The target is an acyl carrier protein family member from Thermodesulfobacteriota: MTSDELKNIILEIIRDIAPEADLSELDPDTRFRDQFEFSSVDFLNFSIKLQERLGIRIPETECPLLASLSGCLSYLGPKYRQKEV

The starting binder is an antibody Fv: VH: QVQLQQSGPRLVRPSQTLSLTCAISGDSVSNTFVLWSWIRQSPSRGLEWLGRTLLFGAIYNDYAVSVKSRITVNPDTSRNQFTLQLNSVTPEDTALYYCARLAHLGPSIHPWAFDYWGQGTLVTVSS VL: QSALTQPASVSGSPGQSITISCTGTSSDVSSKSYINWYQQHPDKAPKVLLYENSKRASGVSSRFSGSKSGNTASLTISGLQAEDQADYHCSSLVSSLGDVFGGGTKLTVL

Folding the sequences together gives this model.
Amino acid sequence: MTSDELKNIILEIIRDIAPEADLSELDPDTRFRDQFEFSSVDFLNFSIKLQERLGIRIPETECPLLASLSGCLSYLGPKYRQKEV
Amino acid sequence: QVQLQQSGPRLVRPSQTLSLTCAISGDSVSNTFVLWSWIRQSPSRGLEWLGRTLLFGAIYNDYAVSVKSRITVNPDTSRNQFTLQLNSVTPEDTALYYCARLAHLGPSIHPWAFDYWGQGTLVTVSS
Amino acid sequence: QSALTQPASVSGSPGQSITISCTGTSSDVSSKSYINWYQQHPDKAPKVLLYENSKRASGVSSRFSGSKSGNTASLTISGLQAEDQADYHCSSLVSSLGDVFGGGTKLTVL
């Protein structure tokens, strides 16, 4: 899976959870909850859905790394590429 | 079976801090798949959500806009409980206070509901 | 001033069906919002009755059913019984507002 495909999956999940979010000007280095309405429930749903969609488990101590787009890509990129081999 | 047991003072003077505790049995305050919440009820406002806390690698809190400047919700893993602190109370804070668990009741991402509630604590703010 | 509006009271006789409405009144509570229903007997904490508009919580009688059309959700109680006399609250989880409750509806069984 490419980095662009992973990004699209992440954004698709956010659109499903927070459909009013404007993702057209998303800052990849800013936390989701600092740039649009994204509650603690939304973040928990996002983490659960992301793990289901990708077929992986993320230790709860590492879930805070998923708080931004760049955090997601940095954390998931190595893990997802290894799984595809 | 999950049980939520509330404790705290029932009379608080204006300008003081209202402090309540919710002790959890049958679950853990660090359960990453639920959120721990405070809700109050009064004749004039009905049920009013105040805030919630999630332990998910770190602490994530949401607070109602109406109380955001005065409220703190804290989990305590060592005692398996969570607390409410509401600063600078006025008589308008007189209410029946509940703690409750917000849980995911089905397989979709939408079925969050309050499935277990504490017994309620009637707090009167009066001089 | 709740984002969810319920009638203050409804009444019915044993054996009848009654319906309680819950209508979104702000831009944040829409036809895509999911509504929960809670039953509250006097001097007791609320108890979840329905979630996700229409799904019954564990142990809830099939006499309780729910639906949603547009921004209005409905709780229907068929075969009304004396123990159904209680307050009923709708709620929704809204990212911008938190957990929103309706004003509550007092059901009287005559």
């Amino acid at each position: 899976m490419t980095s662009d495909e992973l990004k699209n999956i992440i954004l698709e999940i956010i659109r499903d959870i927070a459909p009013e979010a404007d993702l057209s000007e998303l800052d990849p280095d800013t936390r989701f909850r600092d740039q649009f309405e994204f509650s603690s429930v939304d973040f928990l749903n996002f983490s659960i859905k992301l793990q289901e969609r990708l077929g992986i488990r993320i230790p709860e101590t590492e879930c805070p790394l998923l708080a931004s787009l760049s955090g997601c890509l940095s954390y998931l990129g190595p893990k997802y590429r290894q799984k595809e081999v | 079976q999950v049980q939520l047991q509330q404790s705290g003072p029932r009379l608080v003077r204006p300008s003081q801090t209202l402090s309540l505790t919710c002790a959890i049995s049958g679950d853990s305050v660090s359960n990453t798949f639920v959120l721990w919440s405070w809700i109050r009820q009064s004749p004039s406002r009905g049920l009013e959500w105040l805030g919630r806390t999630l332990l998910f690698g770190a602490i994530y809190n949401d607070y109602a806009v109406s109380v955001k400047s005065r409220i703190t919700v804290n989990p305590d893993t060592s005692r398996n409980q969570f607390t409410l602190q509401l600063n600078s109370v006025t008589p308008e804070d007189t209410a029946l206070y509940y703690c409750a668990r917000l849980a995911h009741l089905g397989p979709s991402i939408h079925p969050w509901a309050f499935d277990y509630w504490g017994q309620g604590t009637l707090v009167t703010v009066s001089s | 001033q709740s984002a969810l509006t319920q009638p203050a009271s409804v009444s019915g006789s044993p054996g009848q069906s009654i319906t309680i409405s819950c209508t979104g009144t702000s831009s944040d509570v829409s036809s895509k919002s999911y509504i929960n229903w809670y039953q509250q007997h006097p001097d007791k904490a609320p108890k979840v009755l329905l979630y996700e508009n229409s799904k019954r919580a564990s142990g809830v009688s099939s006499r309780f059913s729910g639906s949603k059309s547009g921004n209005t959700a409905s709780l229907t109680i068929s075969g009304l019984q004396a123990e159904d006399q209680a307050d009923y609250h709708c709620s929704s989880l809204v990212s911008s507002l938190g957990d929103v409750f309706g004003g509550g509806t007092k059901l009287t069984v005559l």

The site centers on a helical stretch of the target, where V41, F43, L44 and I48 offer nonpolar surface and R33, E37, D42 and E60 add nearby charges. Antibody residues are marked heavy-chain or light-chain and numbered sequentially along each chain. All structures here are modeled, and every outcome is calculated rather than measured.

What does heavy-chain T32→G do in CDR-H1?

Prediction: Computed affinity rises sharply, and the substitution is kept. Threonine lies against target E60 and hydrogen-bonds to it, whereas glycine only grazes E60 and L44. Lost contacts cannot explain a gain, so threonine may have crowded the site or constrained the loop.

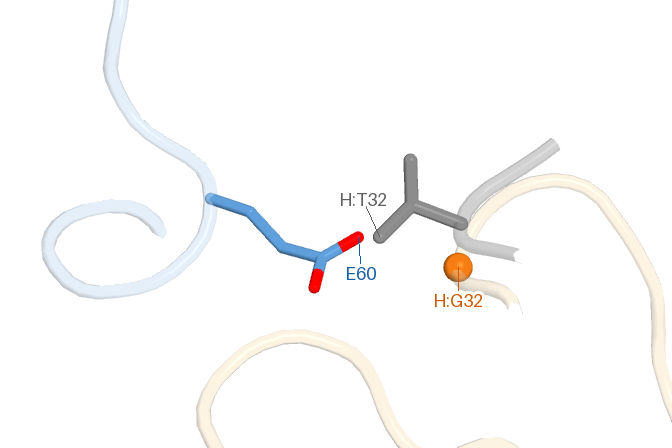
Heavy-chain T32→G beside target E60, with the old side chain gray, the new residue orange and the target blue. Only one of the repeated predictions is pictured each time, with dashes for its possible hydrogen bonds; some don't hold up in repeat predictions, and the text doesn't count them.

How does light-chain S95→R fare in CDR-L3?

Prediction: The calculation disfavors it, so serine stays. Serine hydrogen-bonds to target D42. Arginine forms salt bridges with target E20 and D42 and bonds to the I17 and E37 backbones, but light-chain S96 loses contact with E37. Accommodating the long side chain may cost more than its bonds repay.

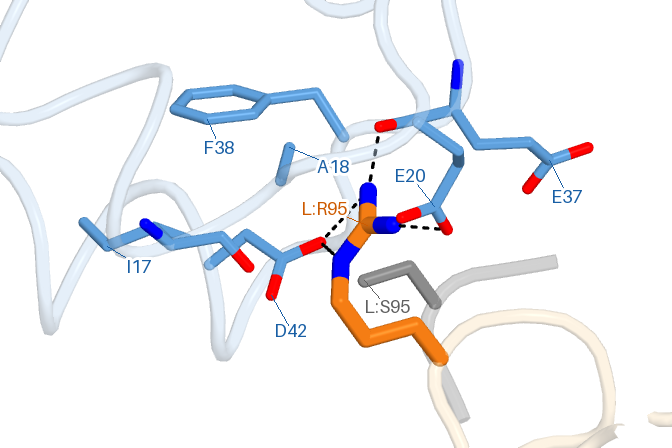
Light-chain S95→R among target I17, A18, E20, E37 and D42.

What follows from heavy-chain I109→N + W112→Y in CDR-H3?

Prediction: The pair is predicted to diminish binding and is dropped. Heavy-chain position 109 loses its packing and backbone hydrogen bond with target N45. Tyrosine retains tryptophan's contacts with target V41 and L44 and its bond to N45, but no longer nestles against N45. Thinner coverage there may be responsible, though neither substitution can be blamed alone.

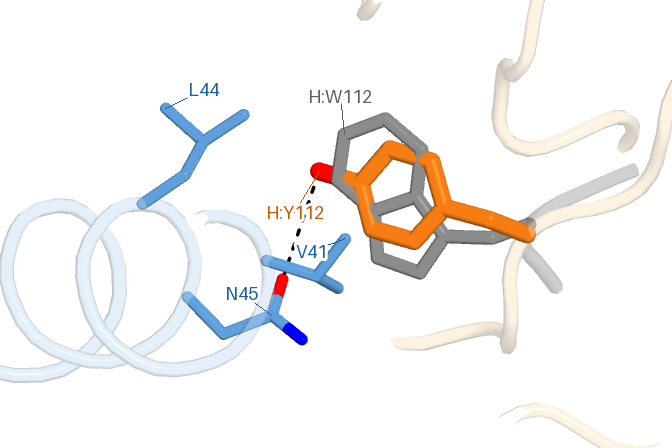
Heavy-chain W112→Y with target V41, L44 and N45.

What about heavy-chain F56→L + H104→R, in CDR-H2 and CDR-H3?

Prediction: Predicted affinity rises, making this mutant the best design so far. Leucine keeps phenylalanine's contacts with target F43, L44, E60 and C63, giving up S47. Where histidine had no stable partner, arginine rests on target I48 and forms a salt bridge with E52, despite the positive K49 nearby. The heavy-chain P107 and S108 backbones gain hydrogen bonds to K49, while heavy-chain W112 loses its bond to N45. The salt bridge plausibly helps, but the two substitutions' effects cannot be separated.

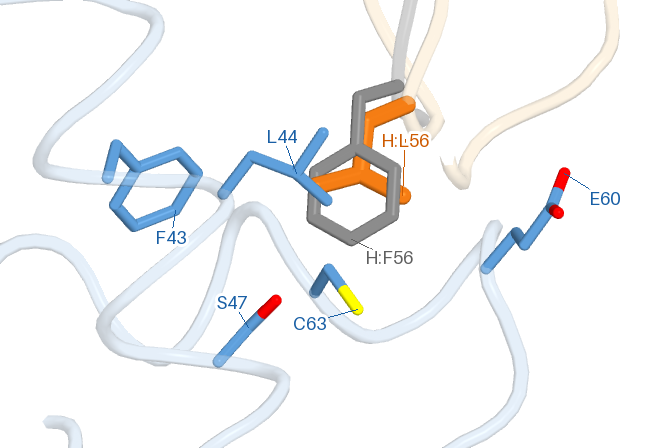
Heavy-chain F56→L with target F43, L44, S47, E60 and C63.

How does heavy-chain F33→Y + G57→I compare?

Prediction: Modeled affinity falls steeply, and neither substitution is retained. Tyrosine keeps the CDR-H1 contact with target I48 and adds E60. In CDR-H2, isoleucine meets target P64, but glycine's backbone-to-backbone hydrogen bond with E60 disappears. That loss is a likely cause, although this pair cannot establish it.

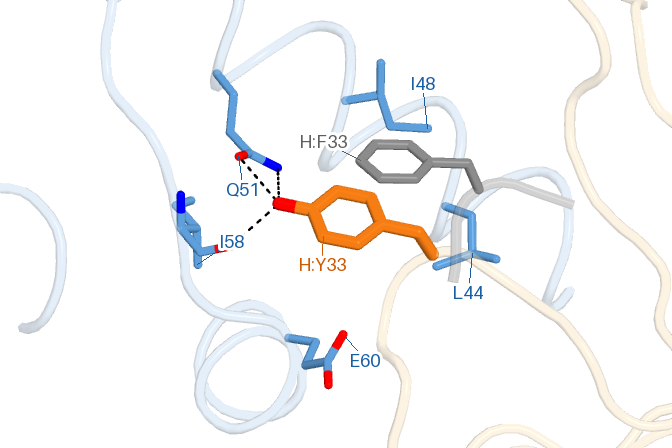
Heavy-chain F33→Y near target L44, I48 and E60.

What does light-chain S95→R do now that heavy-chain L56 and R104 are present?

Prediction: It is again expected to diminish binding and is discarded. Arginine replaces serine's hydrogen bond to target D42 with salt bridges to E20 and D42, while heavy-chain L35 and L56 both lose target L44. Local gains seem to come at the expense of packing elsewhere.

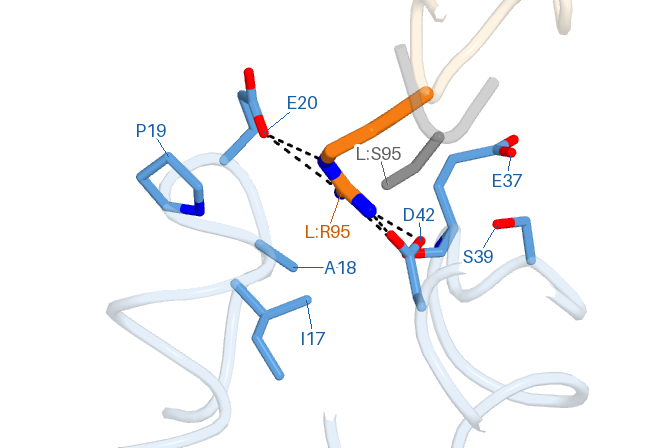
Light-chain S95→R near target A18, E20, E37 and D42.

What is the effect of heavy-chain I109→K?

Prediction: Computed affinity holds about level, and isoleucine remains. Lysine preserves the backbone bond to target N45 and adds a salt bridge with D16, but gives up contact with I17. The changes may offset each other.

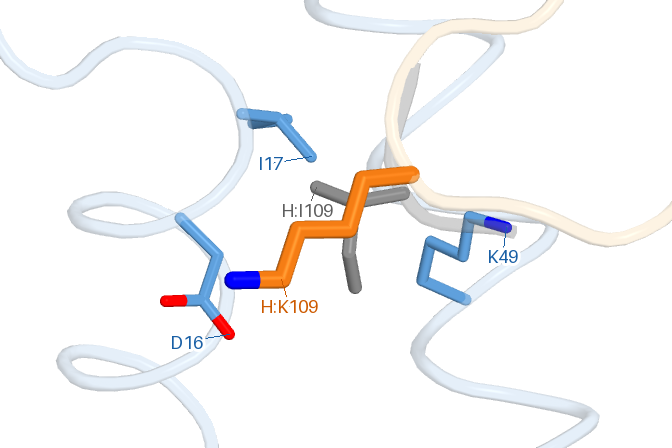
Heavy-chain I109→K with target D16, I17 and K49.

How does heavy-chain S30→D fare in CDR-H1?

Prediction: The calculation has no clear preference, so serine stays. Both residues merely brush target E60, probably too lightly for the added charge to matter.

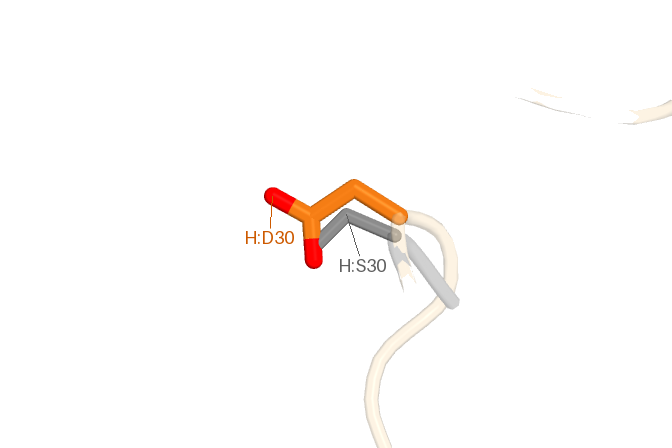
Heavy-chain S30→D, with no target residue close enough to be drawn.

What happens with heavy-chain G57→Q?

Prediction: The calculation strongly disfavors this mutant, and glycine is retained. Like isoleucine, glutamine touches target P64 and forfeits the backbone bond to E60. Heavy-chain L56 also loses target L44 and E60. Two chemically different replacements breaking the same bond suggest that glycine's small size or backbone freedom lets the chains meet.

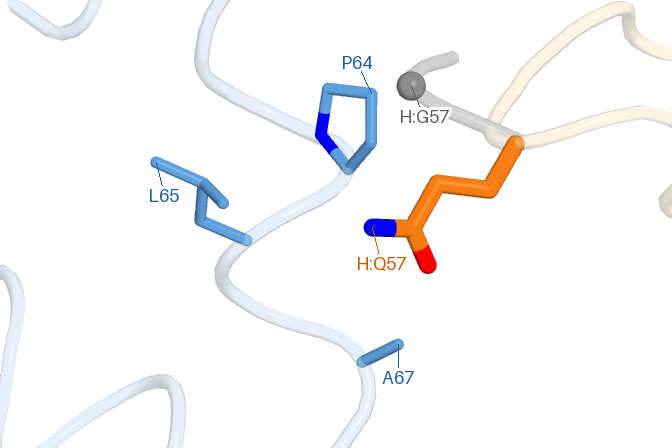
Heavy-chain G57→Q near target P64, L65 and A67, with the old binder laid onto the new pose.

Does light-chain S96→M change anything?

Prediction: Predicted binding is essentially unchanged, and the substitution is left out. Methionine leans on target E37 just as serine does, finding no new partner for its extra length.

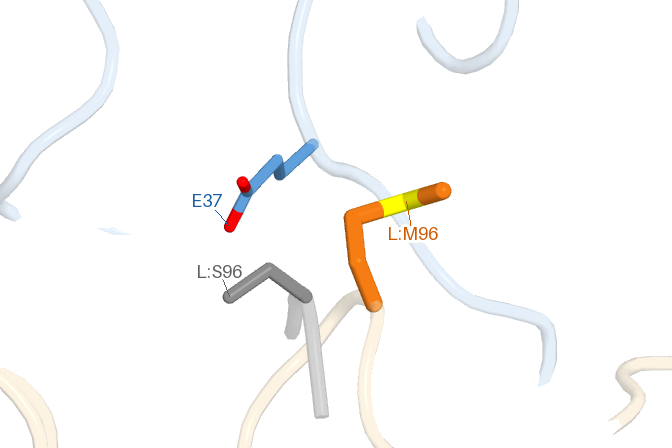
Light-chain S96→M beside target E37.

Where does heavy-chain F33→L lead?

Prediction: It is predicted to boost binding and joins the best design so far. Both side chains sit against target I48, so the contacts do not explain the gain. Leucine may simply fit more comfortably than an aromatic ring.

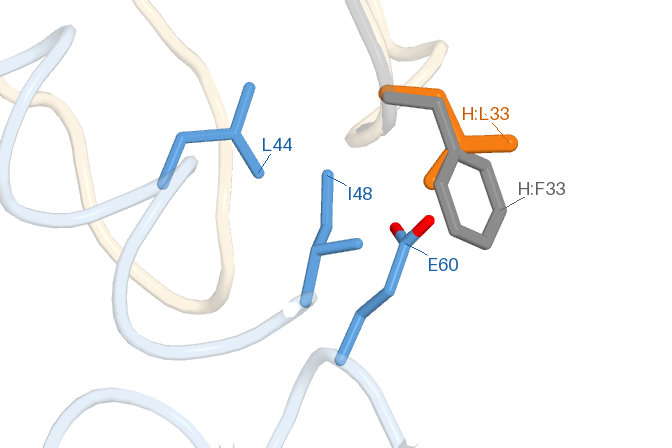
Heavy-chain F33→L with target L44, I48 and E60.

How does heavy-chain W112→F compare?

Prediction: Modeled affinity is about the same, so tryptophan stays. Phenylalanine loses target I48 but still covers V41, L44 and N45, which appears to be enough, even with light-chain L93 slipping off V41.

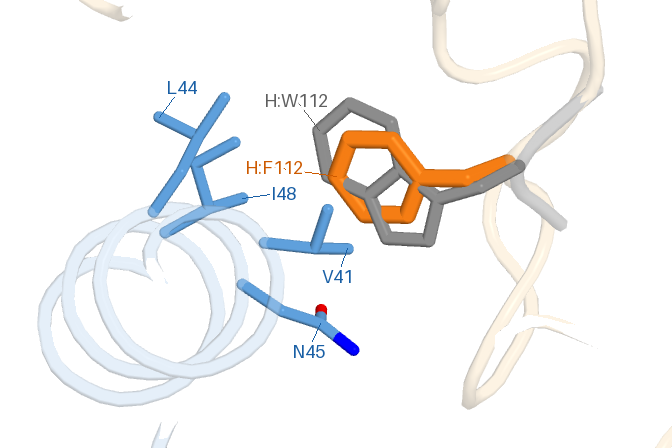
Heavy-chain W112→F with target V41, L44, N45 and I48.

With heavy-chain L33 in place, what does light-chain S95→R do?

Prediction: Predicted affinity falls, and serine is kept. Arginine reaches target A18 and pairs with E20, but abandons serine's contacts with E37 and D42. Heavy-chain R104 also loses its salt bridge to target E52, again suggesting a disturbance across the interface.

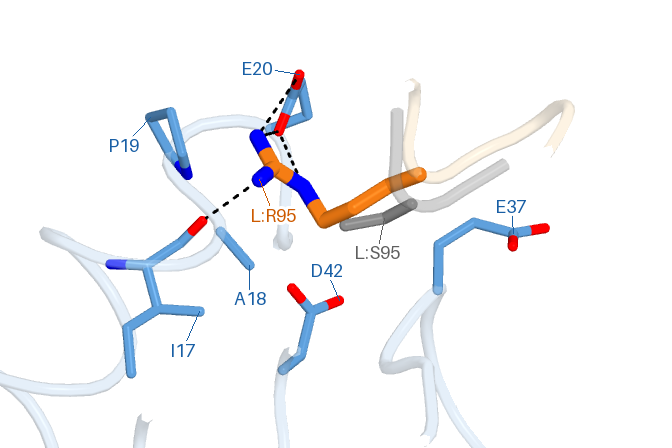
Light-chain S95→R among target A18, E20, E37 and D42.

What comes of heavy-chain H110→T in CDR-H3?

Prediction: Calculated binding hardly moves, and the mutant is set aside. Histidine touches target I17 and bonds to its backbone, while threonine makes no lasting contact. The heavy-chain R104 salt bridge is lost too, but heavy-chain I109 and W112 gain contacts with target N45, perhaps compensating.

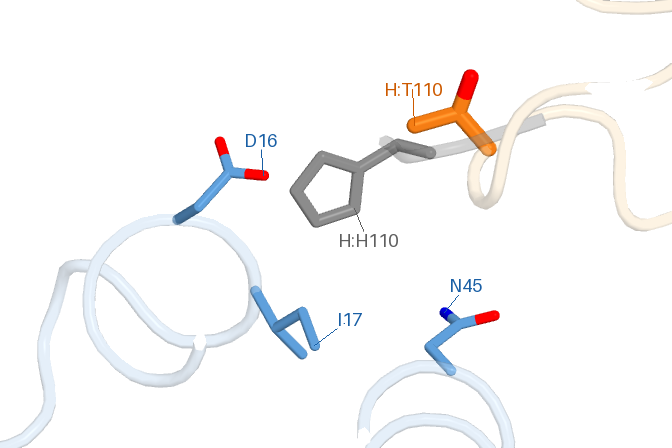
Heavy-chain H110→T near target D16, I17 and N45.

How does heavy-chain G32→S fare?

Prediction: Expected affinity stays roughly level, so glycine remains. In the best design so far, glycine bonds to target E60 through its backbone. Serine hydrogen-bonds to E60 and lies against it, as threonine did. This hints that threonine's drawback is its extra methyl branch, though the surrounding design has also changed.

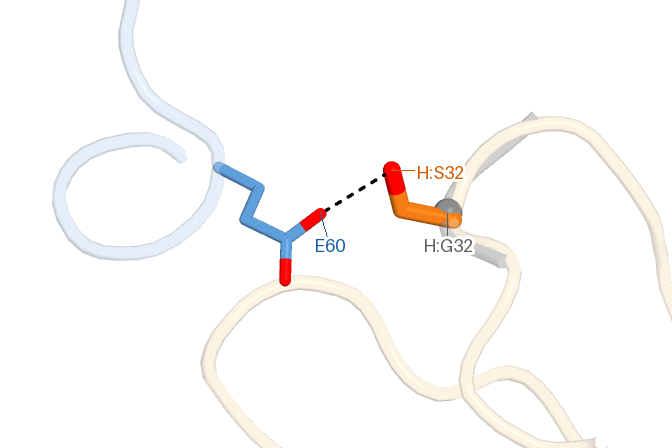
Heavy-chain G32→S beside target E60.

The best design overall carries heavy-chain T32→G + F33→L + F56→L + H104→R and is predicted to bind far better than the start, with a confidently modeled interface: VH: QVQLQQSGPRLVRPSQTLSLTCAISGDSVSNGLVLWSWIRQSPSRGLEWLGRTLLLGAIYNDYAVSVKSRITVNPDTSRNQFTLQLNSVTPEDTALYYCARLARLGPSIHPWAFDYWGQGTLVTVSS VL: QSALTQPASVSGSPGQSITISCTGTSSDVSSKSYINWYQQHPDKAPKVLLYENSKRASGVSSRFSGSKSGNTASLTISGLQAEDQADYHCSSLVSSLGDVFGGGTKLTVL

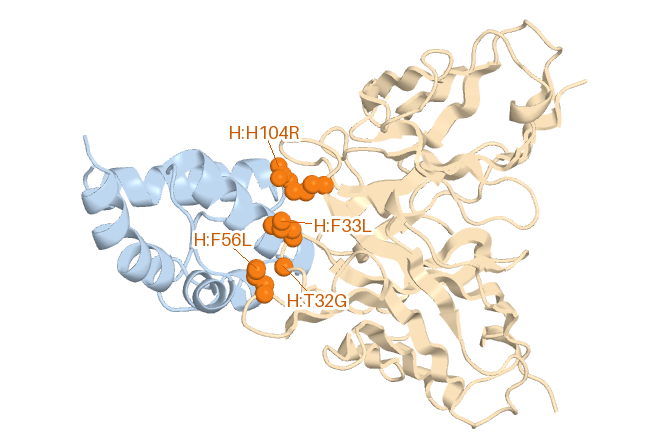
The whole final complex, with the target pale blue, the binder pale orange and the side chains that differ from the start as orange spheres.

Against this target, the predictions favor nonpolar cover for V41, F43, L44 and I48. It comes from leucines at heavy-chain 33, 35, 54 and 56 and light-chain 93, along with heavy-chain Y60 and either tryptophan or phenylalanine at heavy-chain 112. Polar contacts surround this patch: heavy-chain D62, never varied, pairs with target R33, and the CDR-H3 backbone bonds to target N45 and K49. Heavy-chain R104, favored jointly with L56, pairs with target E52.

Near target E60, the calculation prefers small residues: glycine at heavy-chain 57, and glycine or serine at heavy-chain 32. It also prefers serine at light-chain 95, facing target D42. Heavy-chain 30, 109 and 110 and light-chain 96 tolerate the single substitutions tried, without clear benefit. The predictions argue against bulk at heavy-chain 57, threonine at heavy-chain 32, heavy-chain N109 combined with Y112, and arginine at light-chain 95, however inviting its acidic neighbors look.